A binder for this site on the carrier domain-containing protein from Pseudomonadota faced an awkward mix: exposed hydrophobic side chains lay among aspartates and glutamates. Covering such a surface risks stripping water from carboxylates, which is costly unless they gain other partners.

Target sequence: MNDIEERLYALLIQEIPVSREGLTRDTTLEEIGLDSLATIEFMFQIEDQLGIRFDQTGTPPKTLGDVFDEVHAKLAEA

Starting antibody Fv: VH: QVQLVQSGAEVKKPGASVKVSCKAFGYTFTRHALHWVRQAPGQGLEWVGWIMLRRGMTNYAQKFQGRVTMTRDTSISTAYMELSRLRSDDTAVYYCAREHIFFAYTDIWGQGTMVTVSS VL: DIQMTQSPSSVSASVGDRVTIACRASESSSKYLNWYQQRPGKAPQLLIYAITILESGVPSRFSGSGSGTDFTLTINSLQPEDFATYYCQQVIDFDRTFGGGTKLEIK

The two are predicted to dock like this:
């Protein structure tokens, strides 16, 4: 399991009342209760924790996997 | 205790600007978006906009575009709303309200700031 | 911009009555419709979020329902402390829109 992805799952479950069990890359942000504003705030927390900055281009993420893919891409640019 | 405390009532002339402050207590200021909502005397609630306090990103209702500016000073846990080119129909109580960290509703409201615009 | 139509604008009812307040959106809403209560001279307080979910501490006599563009708030067995104005609020993406309010007066 990717260590960065597990850190991101840990960050998520600190803030949302869901268990780690059952969360996958296919989990949609909508089904766990994140609206557009909460999604942006979650991504800002990731930026602060990992020292990265997300682009404001492209399609908004729909799944946890979409978020994780963007994190991986930004970390690879370093 | 968690609370939002707003600045005092203001009386302004048409054409002036007003800046209302909202200071947060008892929680991590930057983890929550903050909304501004106004209410004219005897009227309903009207959403003005929000600010995300971590980066200062804003979104304003179309009616207020070009006249409202929302800012914050994270060092003193204080948000601001400035409304310019005031008109008599801007007379209202202005509330700040904290958005829940995950759900799209406001869970803590300030006490309101009366802004009166009169000649 | 989303328009919210709330009806009735006011209603008079007696303690013990069942009261229903309607809210209609100009655009379909998925899950993000809230109800707020505002007592005279006070800031609004959340009653119901996500159409049906009661906020902590809200009495079970309050309930929310609806889908699409049509939503209702129901108060079963009206109590004196329920004398207030009620607002629906729709959330779509980054925008919020309040209904015009329903003033509940006790006969």

All structures and binding outcomes here came from computational prediction rather than measurement. Numbering is sequential along each chain; antibody residues are marked VH or VL, and unmarked residues are the target's. Each mutant was built on and compared with the reference, meaning the best design up to then. Edits carried forward only when a mutant became the reference.

## Mutant 1: VL 32 and 91

VL Y32M with VL V91A weakened predicted binding. The CDR-L1 tyrosine had rested against D35, while the CDR-L3 valine had no steady contact. Losing the ring may have mattered, but the mutant could not be placed reliably, and the two edits were not separated.

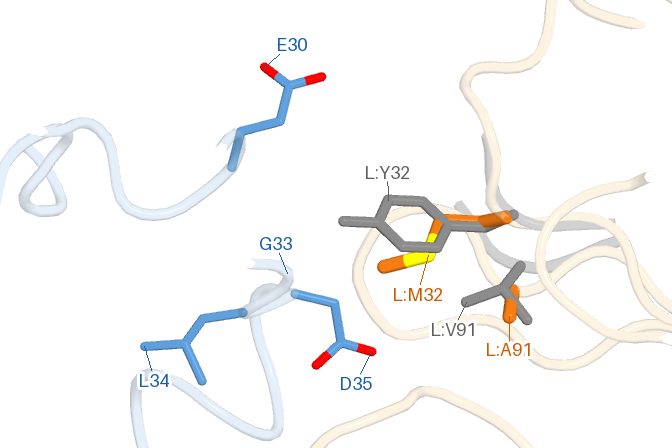
VL Y32M and VL V91A laid onto the reference pose near G33, L34 and D35, with old side chains gray, new ones orange and target residues blue. The close-ups each come from a single predicted structure, whose polar contacts are dashed; the text counts only contacts that most of the models share.

## Mutant 2: VH 54

Predicted binding was weaker with VH R54V. This CDR-H2 arginine had formed salt bridges with E41 and D48 along a target helix. The new pose was uncertain, but a short, neutral valine can supply neither the reach nor the charge, which probably explains the loss.

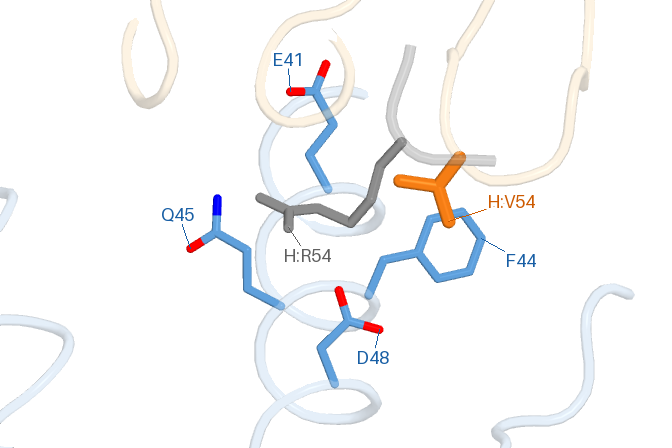
VH R54V beside E41, F44, Q45 and D48.

## Mutant 3: VH 52

VH M52I made predicted binding much stronger and became the reference. Isoleucine, in CDR-H2, covered the same L37, I40, E41 and F44 patch as methionine. Elsewhere, VL F94 gained contact with L37, and VH R54 lost its bridge to E41. These contacts hardly explain so large a gain; the stiffer, branched side chain may simply have fitted the helix better.

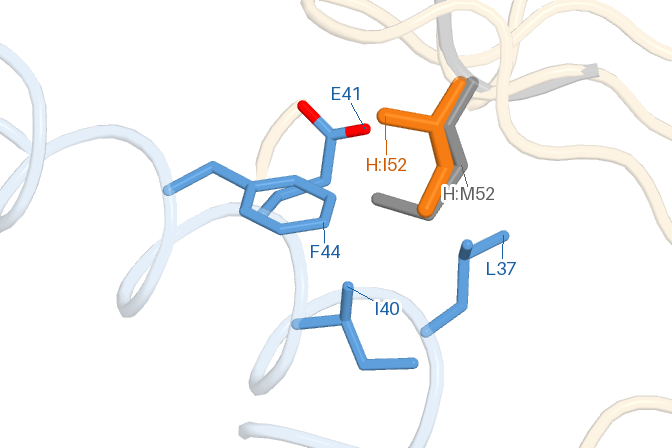
VH M52I with L37, I40, E41 and F44.

## Mutant 4: VH 55 and 102

Combining VH R55Y and VH F102Y left predicted binding far weaker. The CDR-H2 arginine had lain against F44 and paired with E47 and D48, while the CDR-H3 phenylalanine had touched E15, I16 and L34. Lost charge pairing was a plausible cause, though there was no dependable pose to check.

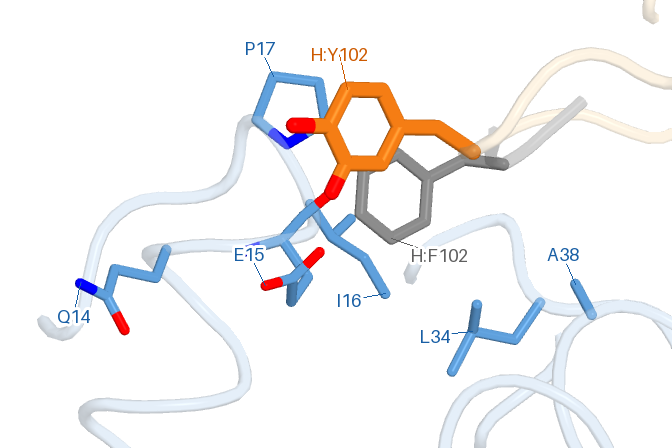
VH F102Y near E15, I16, P17 and L34.

## Mutant 5: VL 32

VL Y32F strengthened predicted binding and was carried forward. Tyrosine had contacted D35, whereas phenylalanine lay along E30, G33, L34 and D35. Removing the hydroxyl apparently let the ring settle more broadly against this target loop.

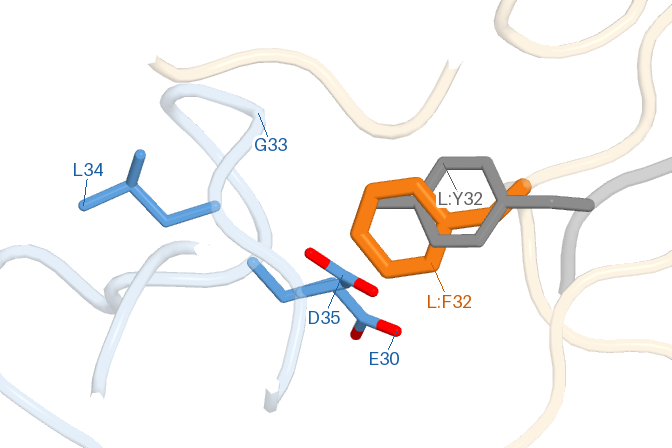
VL Y32F alongside E30, G33, L34 and D35.

## Mutant 6: VH 104 and VL 31

With VH A104S and VL K31R, predicted binding was weaker. The CDR-H3 serine kept alanine's contact with D35 and added a hydrogen bond to it, while the CDR-L1 arginine touched E30 as lysine had. The contacts do not explain the decline, although a new hydrogen bond need not repay the cost of burying a hydroxyl.

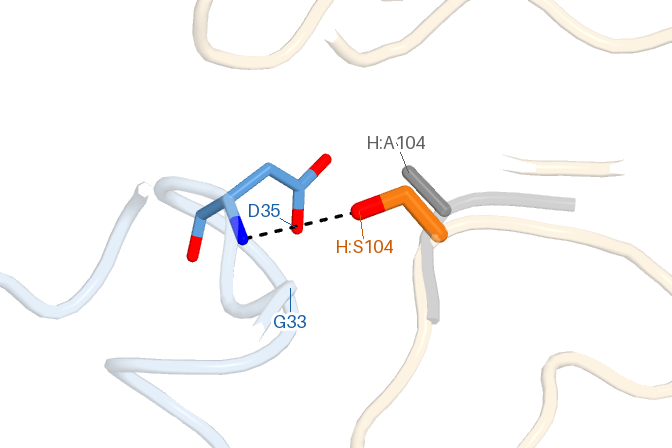
VH A104S next to G33 and D35.

## Mutant 7: VH 31 and VL 53

VH R31D plus VL I53T left predicted binding about the same, so the reference stood. In CDR-H1, a salt bridge to E15 gave way to a glancing contact with E41. VL 53, in CDR-L2, had no steady contact either way. Tolerance of a charge reversal suggested that the E15 bridge contributed little.

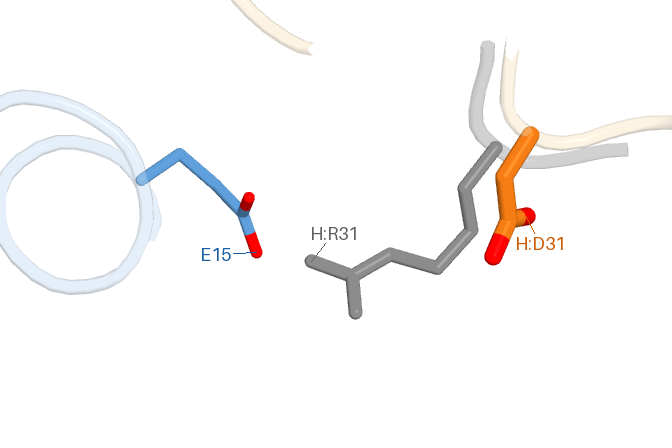
VH R31D shown with E15.

## Mutant 8: VH 99 and 102

VH E99V and VH F102Y together gave stronger predicted binding, and both CDR-H3 edits entered the reference. The glutamate had touched L37 but sat close to the like-charged D35; valine made no steady contact. The ring at VH 102 kept I16 and exchanged E15, L34 and F42 for P17, I32 and G33. The backbone of VH A33 also gained a hydrogen bond to E41.

Relief of charge repulsion was a reasonable explanation, though neither edit was isolated. The result also pointed to VH R55Y as the likelier problem in mutant 4.

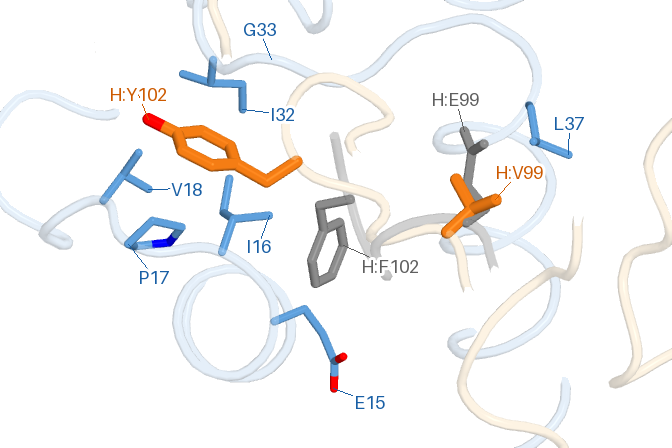
VH E99V and VH F102Y among I16, P17, I32, G33 and L37.

## Mutant 9: VH 55 and VL 96

Predicted binding became far weaker with VH R55L and VL R96Y. The VH arginine had paired with E47 and D48, and the VL arginine, in CDR-L3, had paired with D35 while touching L37. No reliable pose emerged. Removing positive charge from both acidic patches was probably too costly, but each edit's share was unknown.

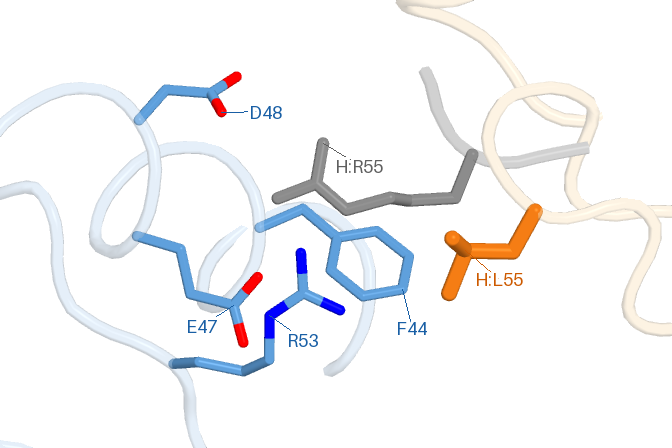
VH R55L near F44, E47, D48 and R53.

## Mutant 10: VH 52 and 54

VH I52H with VH R54H sharply weakened predicted binding. VH H52 kept F44 and hydrogen-bonded to E41, but lost L37 and I40. VH H54 only grazed D48, where arginine had formed a salt bridge while lying against F44 and Q45. The VH A33 hydrogen bond also disappeared. Histidine, polar and mostly neutral, seemed a poor substitute for this pairing of hydrocarbon and charge.

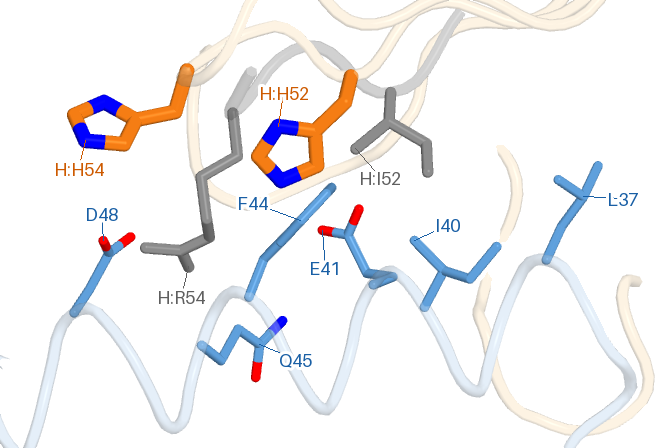
VH I52H and VH R54H with L37, I40, E41, F44, Q45 and D48.

## Mutant 11: VH 55

On its own, VH R55Y made predicted binding much weaker. Tyrosine touched F44 and Q56 and hydrogen-bonded to E47, but the salt bridges to E47 and D48 were gone, and VH M57 lost contact with F44. This single edit suggested that positive charge at VH 55 was valuable despite the nearby R53.

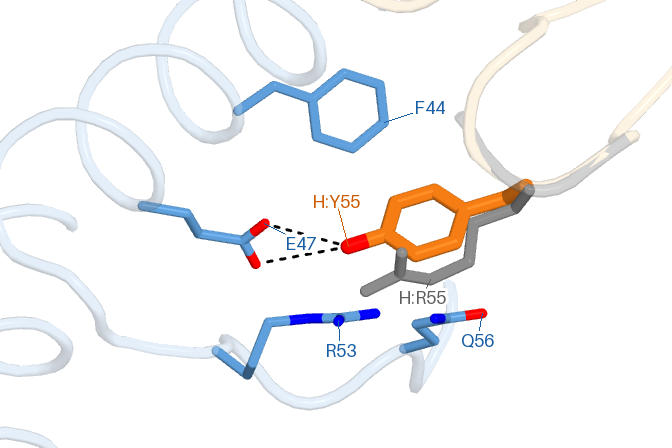
VH R55Y near F44, E47, R53 and Q56, with the old binder laid onto the new pose.

## Mutant 12: VH 31

VH R31K left predicted binding essentially unchanged and was not kept. Lysine only brushed E15 and E41, giving up arginine's salt bridge to E15. As in mutant 7, that bridge appeared dispensable.

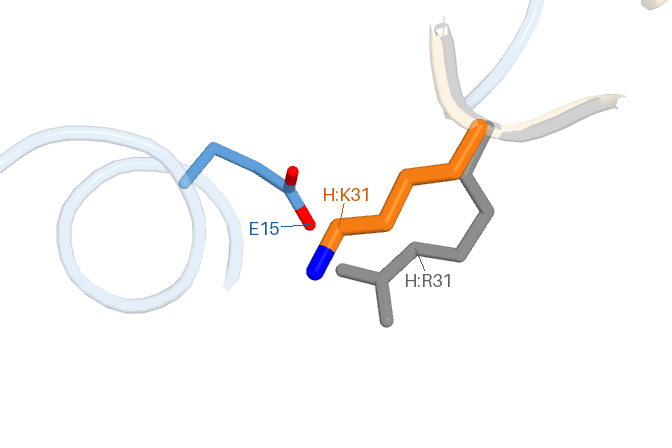
VH R31K shown with E15.

## Mutant 13: VH 99 and VL 95

Stronger predicted binding followed VH V99L and VL D95L, making this the reference. The longer VH leucine just reached L37, while VH I52 regained E41 and VH M57 picked up I40. VL 95, in CDR-L3, had no steady contact before or after. Better filling near L37 or less negative charge facing an acidic target could each have helped.

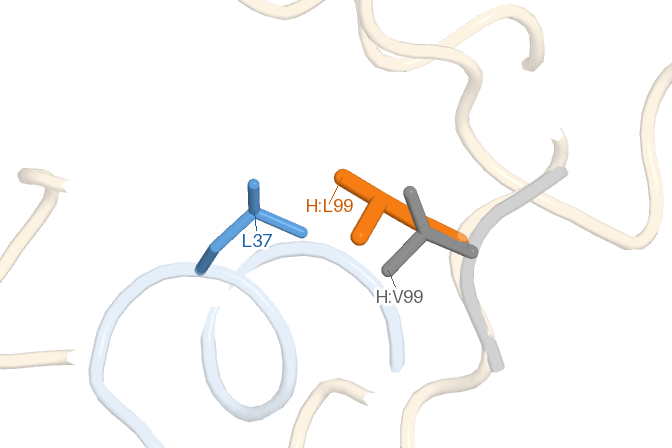
VH V99L beside L37.

## Mutant 14: VH 55 and 103

VH R55K with VH F103E weakened predicted binding. Lysine preserved the F44 packing and the bridges to E47 and D48, but lost arginine's hydrogen bond to the F44 backbone. In CDR-H3, phenylalanine had covered I32 and G33 and made a backbone-to-backbone hydrogen bond with G33; glutamate merely skimmed P17. Trading that ring for an acid was a likely cost, though the lysine may have contributed.

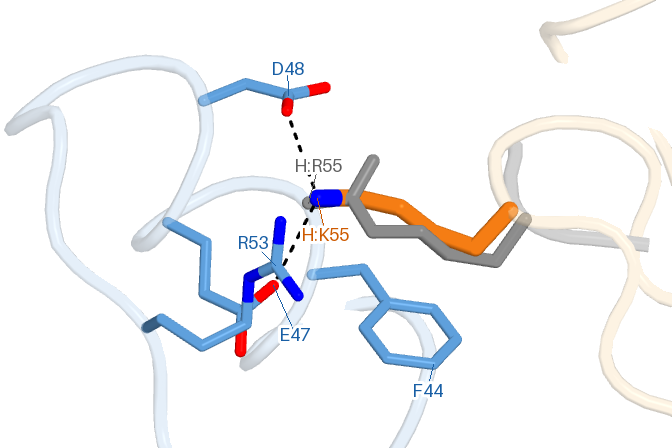
VH R55K with F44, E47, D48 and R53.

## Mutant 15: VH 103 and VL 32

For VH F103L with VL F32Y, predicted binding was weaker. Leucine contacted P17 instead of I32 and G33. The restored tyrosine hydrogen-bonded to the backbone of G33, L34 and D35, but no longer packed against L34. As in mutant 14, the VH A33 hydrogen bond to E41 vanished, hinting that VH F103 helped set the pose. Mutant 5 suggested that the tyrosine also carried a cost.

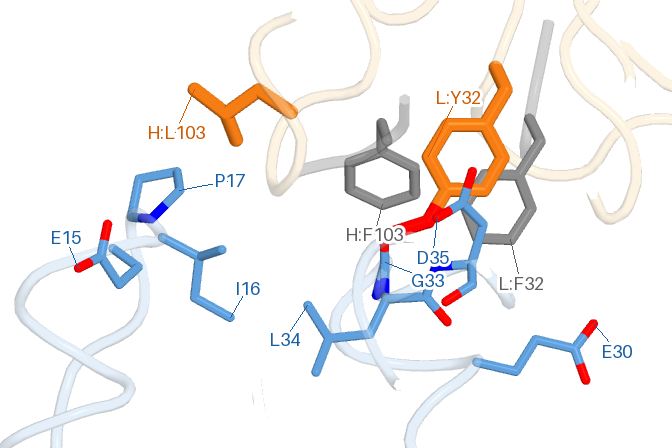
VL F32Y and VH F103L near P17, E30, G33, L34 and D35.

## What the predictions favored

Mutant 13 was the best overall, with a confidently modelled interface and far stronger predicted binding than the start. It carried VH M52I, VH E99L, VH F102Y, VL Y32F and VL D95L.

Final sequence: VH: QVQLVQSGAEVKKPGASVKVSCKAFGYTFTRHALHWVRQAPGQGLEWVGWIILRRGMTNYAQKFQGRVTMTRDTSISTAYMELSRLRSDDTAVYYCARLHIYFAYTDIWGQGTMVTVSS VL: DIQMTQSPSSVSASVGDRVTIACRASESSSKFLNWYQQRPGKAPQLLIYAITILESGVPSRFSGSGSGTDFTLTINSLQPEDFATYYCQQVIDFLRTFGGGTKLEIK

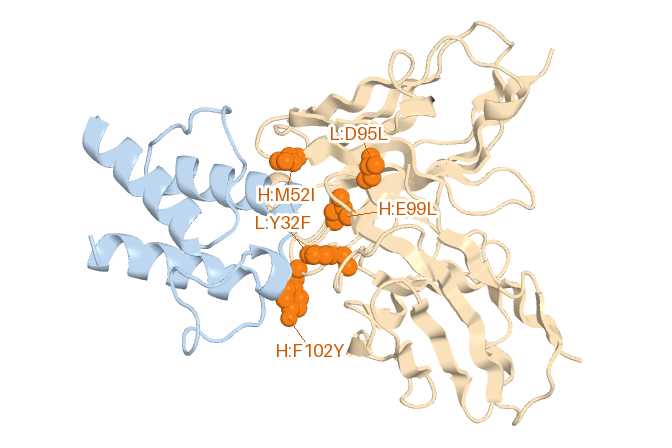
The whole final complex, with the target pale blue, the binder pale orange and side chains that differ from the start as orange spheres.

The predictions favored a hydrophobic center bordered by well-placed positive charges. Branched VH I52 covered the L37, I40 and F44 patch, supported by VH W50, VH M57 and VL F94. Arginines at VH 54 and VH 55 met the acidic E47 and D48 region, and VL R96 paired with D35, though it was never edited alone. Phenylalanines at VL 32 and, less certainly, VH 103 suited the loop around G33, while VH I101 and VH Y102 covered I16. Designs with nonpolar residues at VH 99 fared better, and VH 31 tolerated either charge.

The predictions argued against neutralizing the CDR-H2 arginines, placing acids near the loop from G33 to D35, or trading packing and salt bridges for hydrogen bonds. Several mutants gained a hydrogen bond and still had weaker predicted binding.